Designing an antibody Fv against a Streptomyces amidase

The target is a Streptomyces N-acetylmuramoyl-L-alanine amidase, possibly a single domain of it: MVSLSNLRPGASNDDVRTVQQALIDQGHAIPSGPTGFFGEQTRTAYREEQLALGYAETEPDGIPGYASLSALGATGTT

The starting binder is an antibody Fv: VH: EVQLVQSGAEVKKPGESLKISCKGSGYSFTSSNIGWVRQMPGEGLEWLGIIFPIVSYTKYSPSFQGQVTISVDKSINTAYLHWSSLKASDTAMYFCARRPGVPPDDLSKIGGLDPWGQGTLVTVSS VL: EIQMTQSPSTLSASVGDRVTITCRASQSVRFFLAWYQQKPGKAPKLLIYKADSLASGVPSRFSASGSGTEFTLTISGLQPDDFATYYCQQMRGLLHAFGQGTKVEIK

Here is the predicted structure of the unmutated complex.
């Protein structure tokens, strides 16, 4: 579905839009909506998702990884 | 041994303030999160909210937003539940519980709430 | 946010019975589901995490299954110690709602 290499801060693409919609569906705020741009609003929403998954041993960074994408239902290929 | 020890029972009047505590031991305090749960007499369990000590972030259940304050003092490994003005409807048993943290991107380590504190009975009556 | 509905609310059973408790979520919680046992005057005790994994020290007569929106807790060969109230809890997202509970009583 989505590629991790497309999901980094500053990226603009449809995979970012897919993840943004998944975060919104999970109840996280992205005030600008699913723009397709991985900006600070998207990073903040992703960080909140990481907290929700129980990331506690280190500060969550808001950067997608395979396991957190899978938990969102946005599992992709590399 | 991982433990959560709560402060003792409280008997209060409406309008009074109250802060109850939950002290963690036997683990790295910032490696886990602390949730608070209310149980009114004869009722089920209600989620109040959770605090993430590593970032000092708190998320409240909507029905409790603005009703209580959850906080931590990391220097003494203690979480708090605080009312600025108690109501009779706040009469309940209050539990804290640990949500074990997981390493980044390793969901195989997800756990449930364990352990729980012993509970703090709060009675608010005229 | 995600609402949890348990059934039944009360269950009467005898020692040795097989009992099943069901929990339904209003939207998918995947495997982020826990089960707890609570006895009067005591704190809840974790029984099951990740939908189907037994917590440390929990007898093997307890088992659980499910994913997504439908979950079950089963006690095979009910013992006197098992008469208690059982709760499911979703742990997907930041709001970790409980089911309303199922009281298991002596028949």
């Amino acid at each position: 579905m989505v590629s991790l290499s497309n999901l980094r801060p500053g990226a603009s693409n449809d995979d970012v839009r897919t993840v943004q919609q998944a975060l919104i569906d999970q109840g996280h705020a992205i005030p600008s909506g699913p723009t397709g741009f991985f900006g600070e609003q998207t990073r903040t929403a992703y960080r909140e998702e990481q907290l929700a998954l129980g990331y506690a041993e280190t500060e969550p960074d808001g950067i997608p990884g395979y396991a957190s994408l899978s938990a969102l239902g946005a599992t992709g290929t590399t | 041994e991982v433990q959560l020890v709560q402060s003792g029972a409280e008997v209060k009047k409406p309008g009074e303030s109250l802060k109850i505590s939950c002290k963690g031991s036997g683990y790295s305090f910032t490696s886990s999160n602390i949730g608070w749960v209310r149980q009114m007499p004869g009722e089920g369990l209600e989620w109040l909210g959770i605090i993430f000590p590593i970032v000092s972030y708190t998320k409240y259940s909507p029905s409790f937003q603005g009703q209580v304050t959850i906080s931590v003092d990391k220097s003494i490994n203690t979480a708090y539940l605080h009312w600025s003005s108690l109501k009779a409807s706040d009469t309940a048993m209050y539990f804290c519980a640990r949500r074990p943290g997981v390493p980044p991107d390793d969901l195989s380590k997800i756990g449930g709430l364990d352990p729980w504190g012993q509970g703090t009975l709060v009675t608010v009556s005229s | 946010e995600i609402q949890m509905t348990q059934s039944p609310s009360t269950l009467s059973a005898s020692v040795g019975d097989r009992v099943t408790i069901t929990c339904r979520a209003s939207q998918s919680v995947r495997f982020f589901l826990a089960w707890y046992q609570q006895k009067p005057g005591k704190a809840p005790k974790l029984l099951i995490y990740k939908a189907d994994s037994l917590a440390s020290g929990v007898p093997s007569r307890f088992s659980a299954s499910g994913s997504g929106t439908e979950f079950t807790l089963t006690i095979s060969g009910l013992q006197p110690d098992d008469f208690a109230t059982y709760y499911c809890q979703q742990m997907r997202g930041l709001l970790h709602a409980f089911g309303q509970g199922t009281k298991v009583e002596i028949k």

The site centres on target residues E48 to P60, where a helix carrying L51, A52 and L53 runs into a loop beginning with G54, Y55 and A56. Target Q26 and the stretch around A67 and A71 also belong to it. Binder residues are marked VH or VL, and unmarked residues are the target's. Numbering is sequential along each chain and follows no antibody scheme.

All structures and binding effects here are computed, and none has been measured in a laboratory. Each variant is made from and compared with the parent sequence, meaning the best design up to that point.

What happens with VH G101->S + VL F32->Y?

Prediction: The variant is less likely to bind, by the model. In the parent, VH G101 in CDR-H3 grazes G54 and A56, while VL F32 in CDR-L1 rests against L53 and A71. The variant cannot be placed reliably on the target, and neither substitution can be blamed separately.

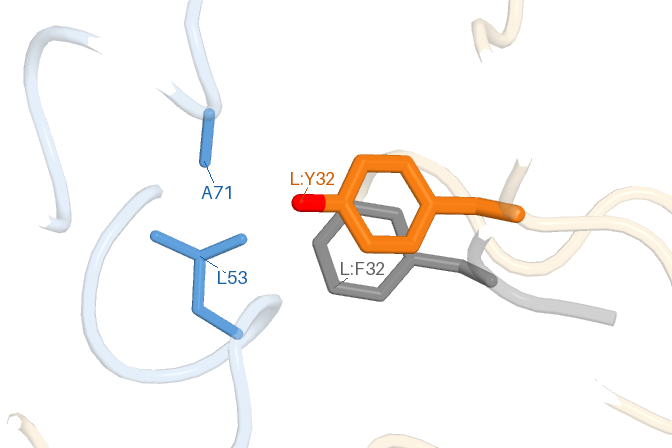
VL F32->Y beside target L53 and A71, with the old side chain gray, the new one orange and target residues blue. The close-ups each come from a single predicted structure, whose polar contacts are dashed; the discussion ignores those that don't recur across predictions.

How does VH R99->V, in CDR-H3, fare?

Prediction: This is a predicted loss. The arginine hydrogen-bonds to the backbone of A52, near the end of the helix. Valine is short and has no side-chain donor, which probably explains the result, although its own position is uncertain.

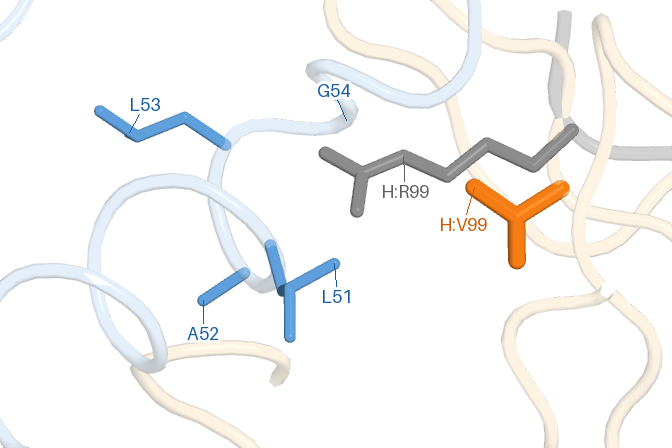
VH R99->V with target L51, A52, L53 and G54.

What about VH D106->M, further along that loop?

Prediction: The substitution is predicted to be damaging. The aspartate only brushes A67, and the methionine variant has no dependable modelled arrangement, so the contacts do not explain the loss.

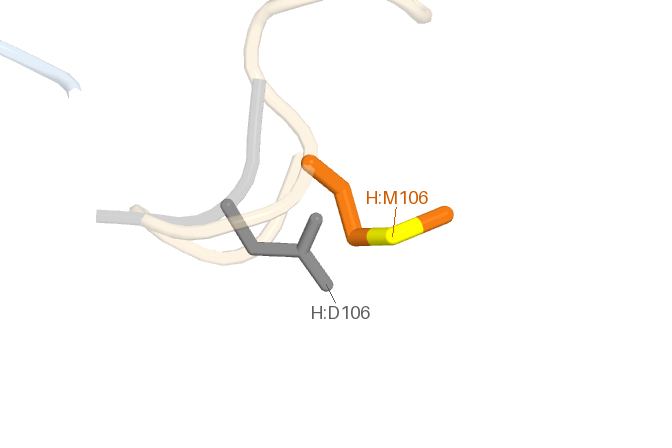
VH D106->M, with no target residue close enough to be drawn.

Does VH P104->L, also in CDR-H3, make a difference?

Prediction: It is predicted to be tolerated, with no clear change, and the parent sequence stays. Proline and leucine both lie against Y55, suggesting that either nonpolar side chain can cover this ring.

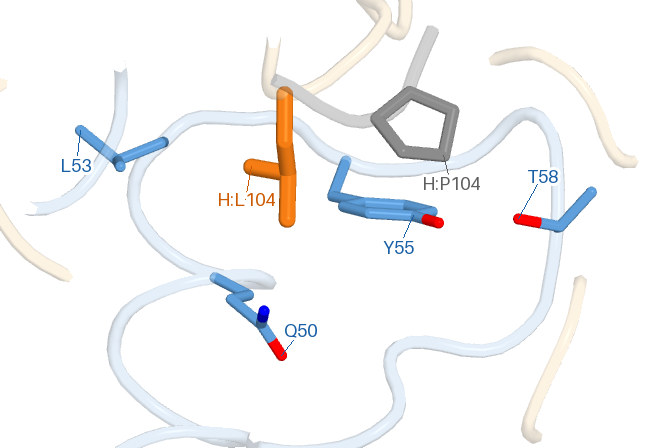
VH P104->L with target Q50, L53, Y55 and T58.

What follows from VH Y57->N + VH R99->V?

Prediction: A large predicted loss follows, with no reliable placement of the binder. VH Y57 in CDR-H2 ordinarily hydrogen-bonds to E48 and leans on L51, while VH R99 bonds to the A52 backbone. The loss exceeds that from VH R99->V alone, so the tyrosine probably contributes too. Asparagine has neither its reach nor its aromatic surface.

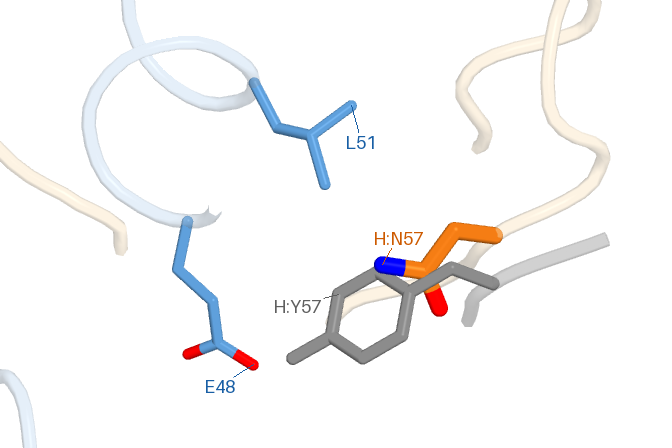
VH Y57->N with target E48 and L51.

In CDR-L1, what does VL R30->N do?

Prediction: It brings a predicted gain and enters the parent sequence. Arginine both rests on A71 and hydrogen-bonds to its backbone. The shorter, neutral asparagine keeps only the hydrogen bond, and VL F32 also loses its packing against A71. A small polar side chain seems sufficient here, but these contacts do not explain the improvement.

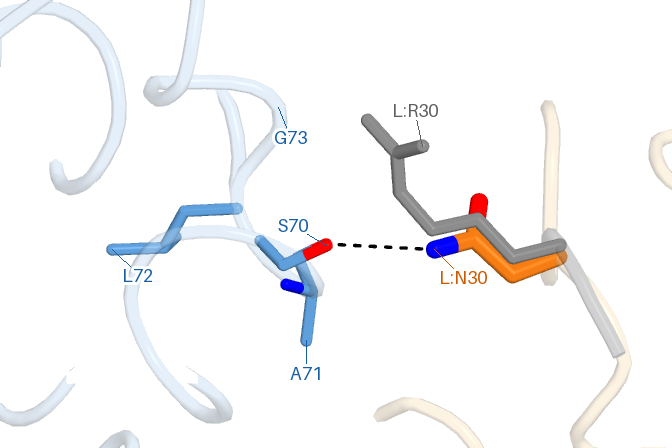
VL R30->N with target S70, A71, L72 and G73.

Back in CDR-H3, how does VH V102->N compare?

Prediction: By the model, binding becomes less likely. In the current parent, valine makes main-chain hydrogen bonds with the G54 and A56 backbone and nestles against G54 and Y55. Asparagine keeps those bonds and adds another to the L53 backbone, but gives up the packing. Nonpolar contact appears to be worth more here than the added bond.

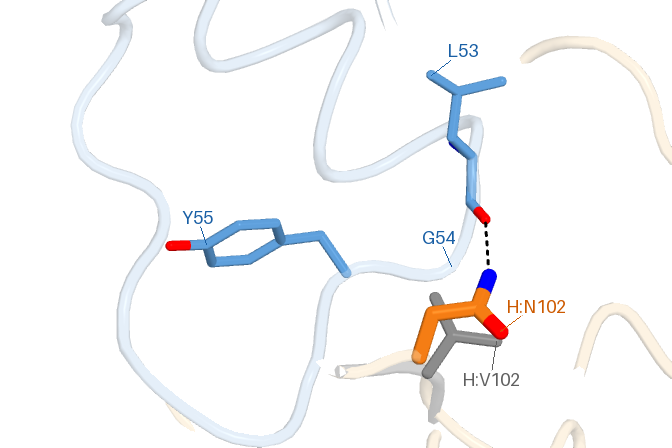
VH V102->N with target L53, G54 and Y55.

And VH V102->Y at the same position?

Prediction: Tyrosine is predicted to be severely damaging. Valine's fit against G54 and Y55 gives way to an uncertain complex. A plausible reading is that the ring is too bulky for a spot where the binder and target backbones run close together.

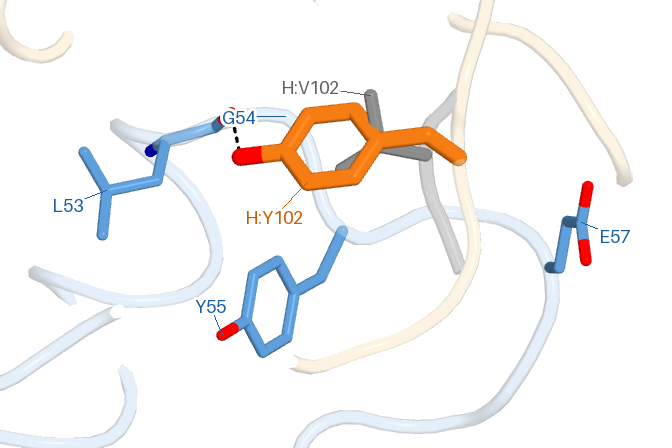
VH V102->Y with target L53, G54, Y55 and E57.

What is the effect of VL R92->W, in CDR-L3?

Prediction: The variant is far less likely to bind, by the model, and has no trustworthy bound structure. Arginine lies along Q26, forms a salt bridge with E49 and hydrogen-bonds to the A71 backbone. Tryptophan is rigid and uncharged, so it cannot form the salt bridge and probably cannot link these separate parts of the target.

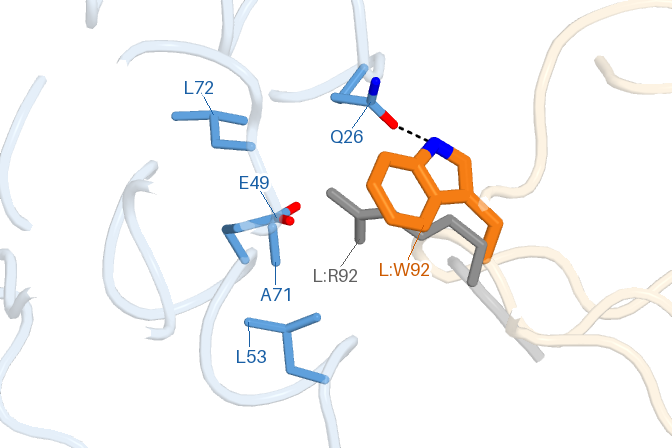
VL R92->W with target Q26, E49, L53, A71 and L72.

How does the pair VH N33->D + VH V102->I perform?

Prediction: The pair is predicted to be advantageous, and both substitutions are carried forward. In CDR-H1, VH N33 has no consistent target contact, whereas aspartate skims G54 and A56. Isoleucine at VH 102 preserves the packing against G54 and Y55 and the backbone bond with G54, though not that with A56.

Elsewhere, VH I54 gains contact with A56, VH D105 gains a hydrogen bond to Y55, and VH L107 settles against L53. This variant alone cannot show which substitution is responsible.

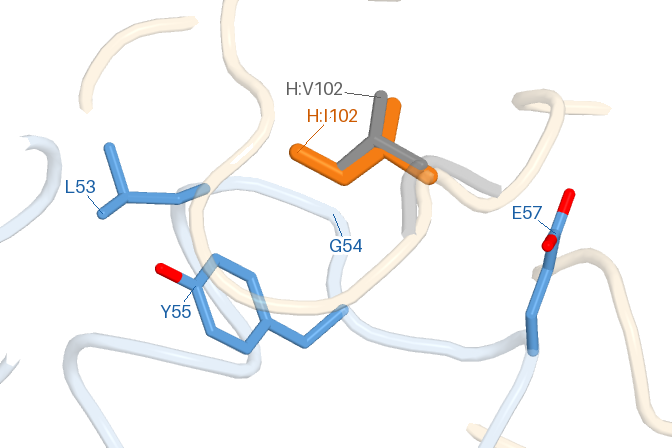
VH V102->I with target L53, G54, Y55 and E57.

What comes of VH P104->H + VH L107->G, both in CDR-H3?

Prediction: The predicted loss is large, and the binder's position becomes uncertain. In this parent, the proline only lightly touches Y55 and T58, while the leucine covers L53 and A67. Glycine removes that hydrophobic cover, and both substitutions could loosen the loop, but their effects cannot be separated.

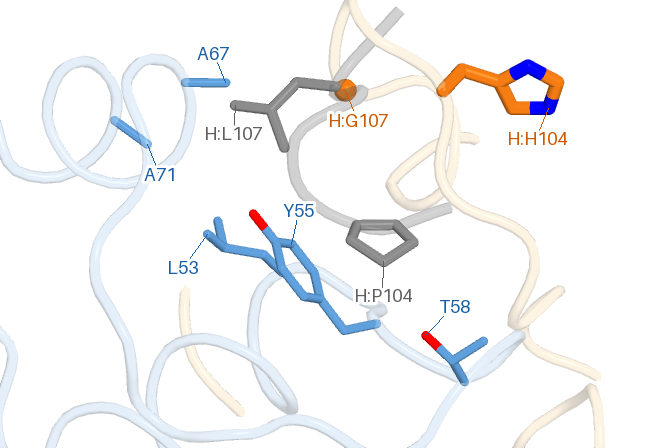
VH P104->H + VH L107->G laid onto the earlier design's pose, with target L53, Y55, T58, A67 and A71.

Where does VH I102->E lead?

Prediction: Glutamate makes binding much less likely, by the model. Isoleucine sits against G54 and Y55, while the variant finds no convincing fit. Burying a charge there is probably costly, especially beside a target loop that already carries E57 and E59.

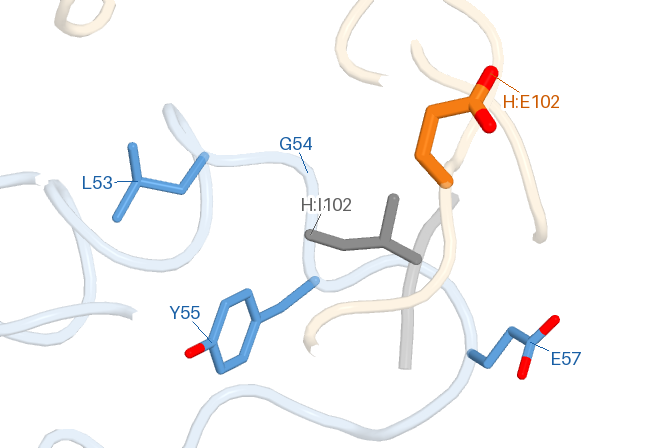
VH I102->E with target L53, G54, Y55 and E57.

Does VH L107->I change the picture?

Prediction: It gives a predicted loss. Leucine and isoleucine both contact L53 and A67, so the contacts offer no explanation. Branching closer to the backbone may suit the local shape less well.

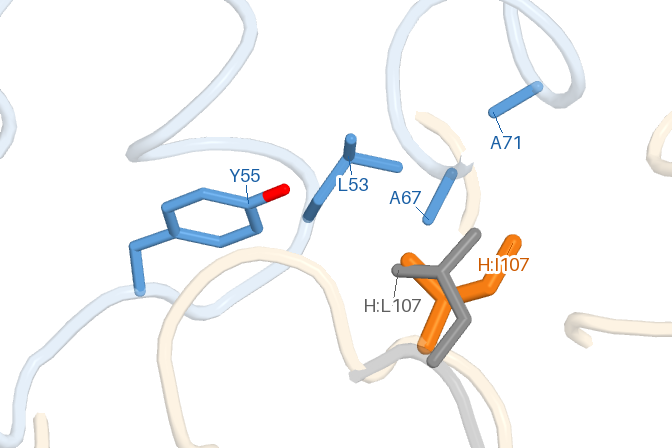
VH L107->I with target L53, Y55, A67 and A71.

What if VH D33->N restores the starting residue?

Prediction: The reversal is predicted to be tolerated, with little difference, and the parent sequence keeps aspartate. Faint contact with G54 and A56 becomes faint contact with A56 alone, and VH I102 gains a backbone bond with A56. Since the aspartate seems dispensable, the earlier paired gain probably comes mainly from VH V102->I.

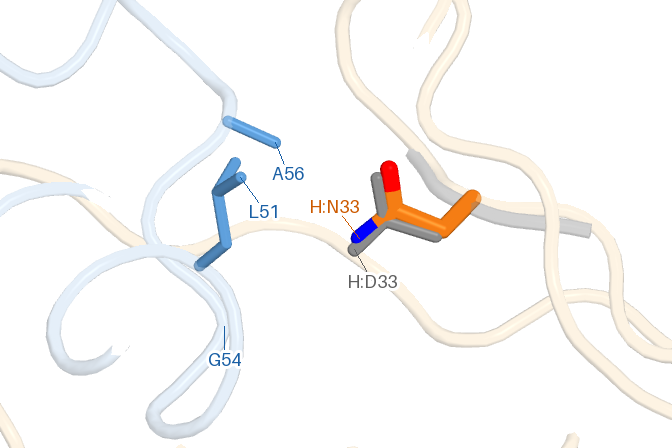
VH D33->N with target L51, G54 and A56.

In CDR-L3, how does VL H96->K turn out?

Prediction: This variant is more likely to bind, by the model, and becomes the parent sequence. Histidine makes no lasting contact with the target, but the longer lysine hydrogen-bonds to the A52 backbone. VH R99 also gains a bond to the L53 backbone and contact with G54, and VL F32 again meets A71. Backbone carbonyls left exposed at the end of a helix suit positively charged donors, which may explain the gain.

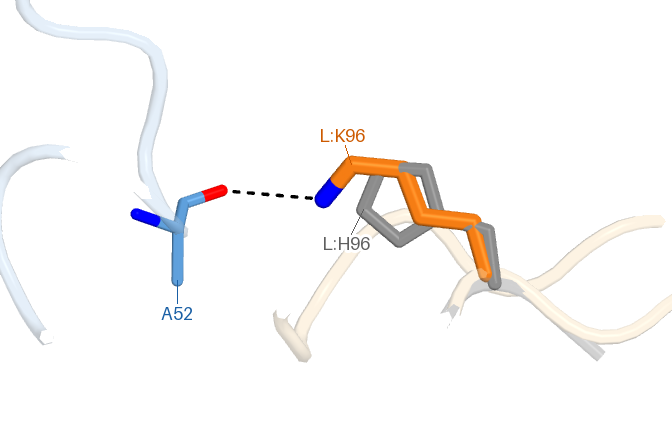
VL H96->K with target A52.

What does VH P103->N, in CDR-H3, bring?

Prediction: Asparagine is predicted to be damaging here. Proline presses against E57, which asparagine scarcely reaches. Nearby, VH D105 loses its main-chain hydrogen bond to Y55, its contact with G65 and its bond to the S68 backbone. The rigid proline may hold the loop in a shape that supports those interactions.

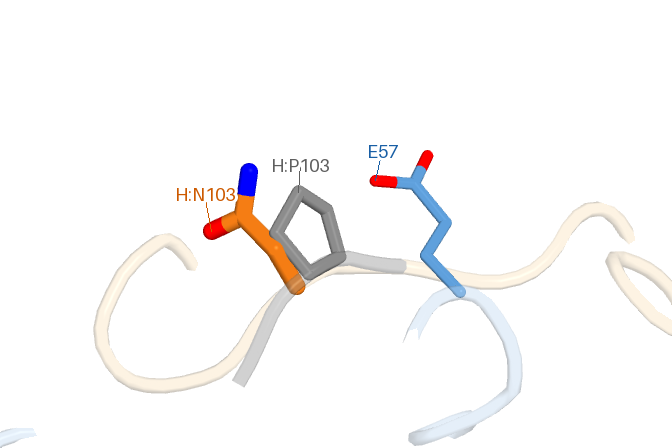
VH P103->N with target E57.

The best design overall carries VH N33->D + VH V102->I + VL R30->N + VL H96->K. By the model, it is far more likely to bind than the starting design, although confidence in its predicted interface is only moderate.

Its sequence is: VH: EVQLVQSGAEVKKPGESLKISCKGSGYSFTSSDIGWVRQMPGEGLEWLGIIFPIVSYTKYSPSFQGQVTISVDKSINTAYLHWSSLKASDTAMYFCARRPGIPPDDLSKIGGLDPWGQGTLVTVSS VL: EIQMTQSPSTLSASVGDRVTITCRASQSVNFFLAWYQQKPGKAPKLLIYKADSLASGVPSRFSASGSGTEFTLTISGLQPDDFATYYCQQMRGLLKAFGQGTKVEIK

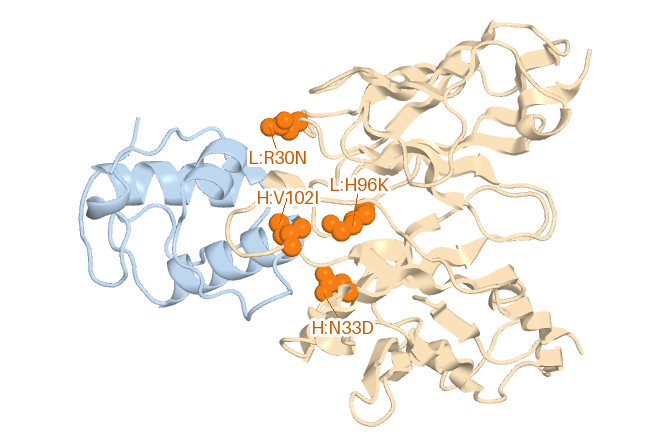
The whole final complex, with the target pale blue, the binder pale orange and the side chains that differ from the start as orange spheres.

Against this target, the predictions favor long, positively charged donors around the helix that ends at L53. VH R99 and VL K96 engage its backbone, while VL R92 pairs with E49 and also reaches Q26 and A71. Nonpolar and aromatic side chains surround these bonds: VH Y57 covers L51 and bonds to E48, VL F32 lies against L53 and A71, and leucine is preferred at VH 107, over L53 and A67. VH F52, VH I54, VH V55 and VL L94 add further modelled packing, although no variant tests them.

Along the target loop, the predictions favor a branched aliphatic residue at VH 102, with isoleucine apparently ahead of valine. They also favor proline at VH 103, which may position VH D105 for its hydrogen bonds to Y55 and the stretch from Y66 to S68. Asparagine is preferred to arginine at VL 30, and aspartate to methionine at VH 106, for reasons the contacts leave open. VH 33 accepts asparagine or aspartate, and VH 104 accepts proline or leucine.

The predictions argue against a polar, acidic or bulky aromatic side chain at VH 102, against trading the arginines at VH 99 and VL 92 for hydrophobic residues, and against assuming that a swap as mild as VH L107->I is harmless.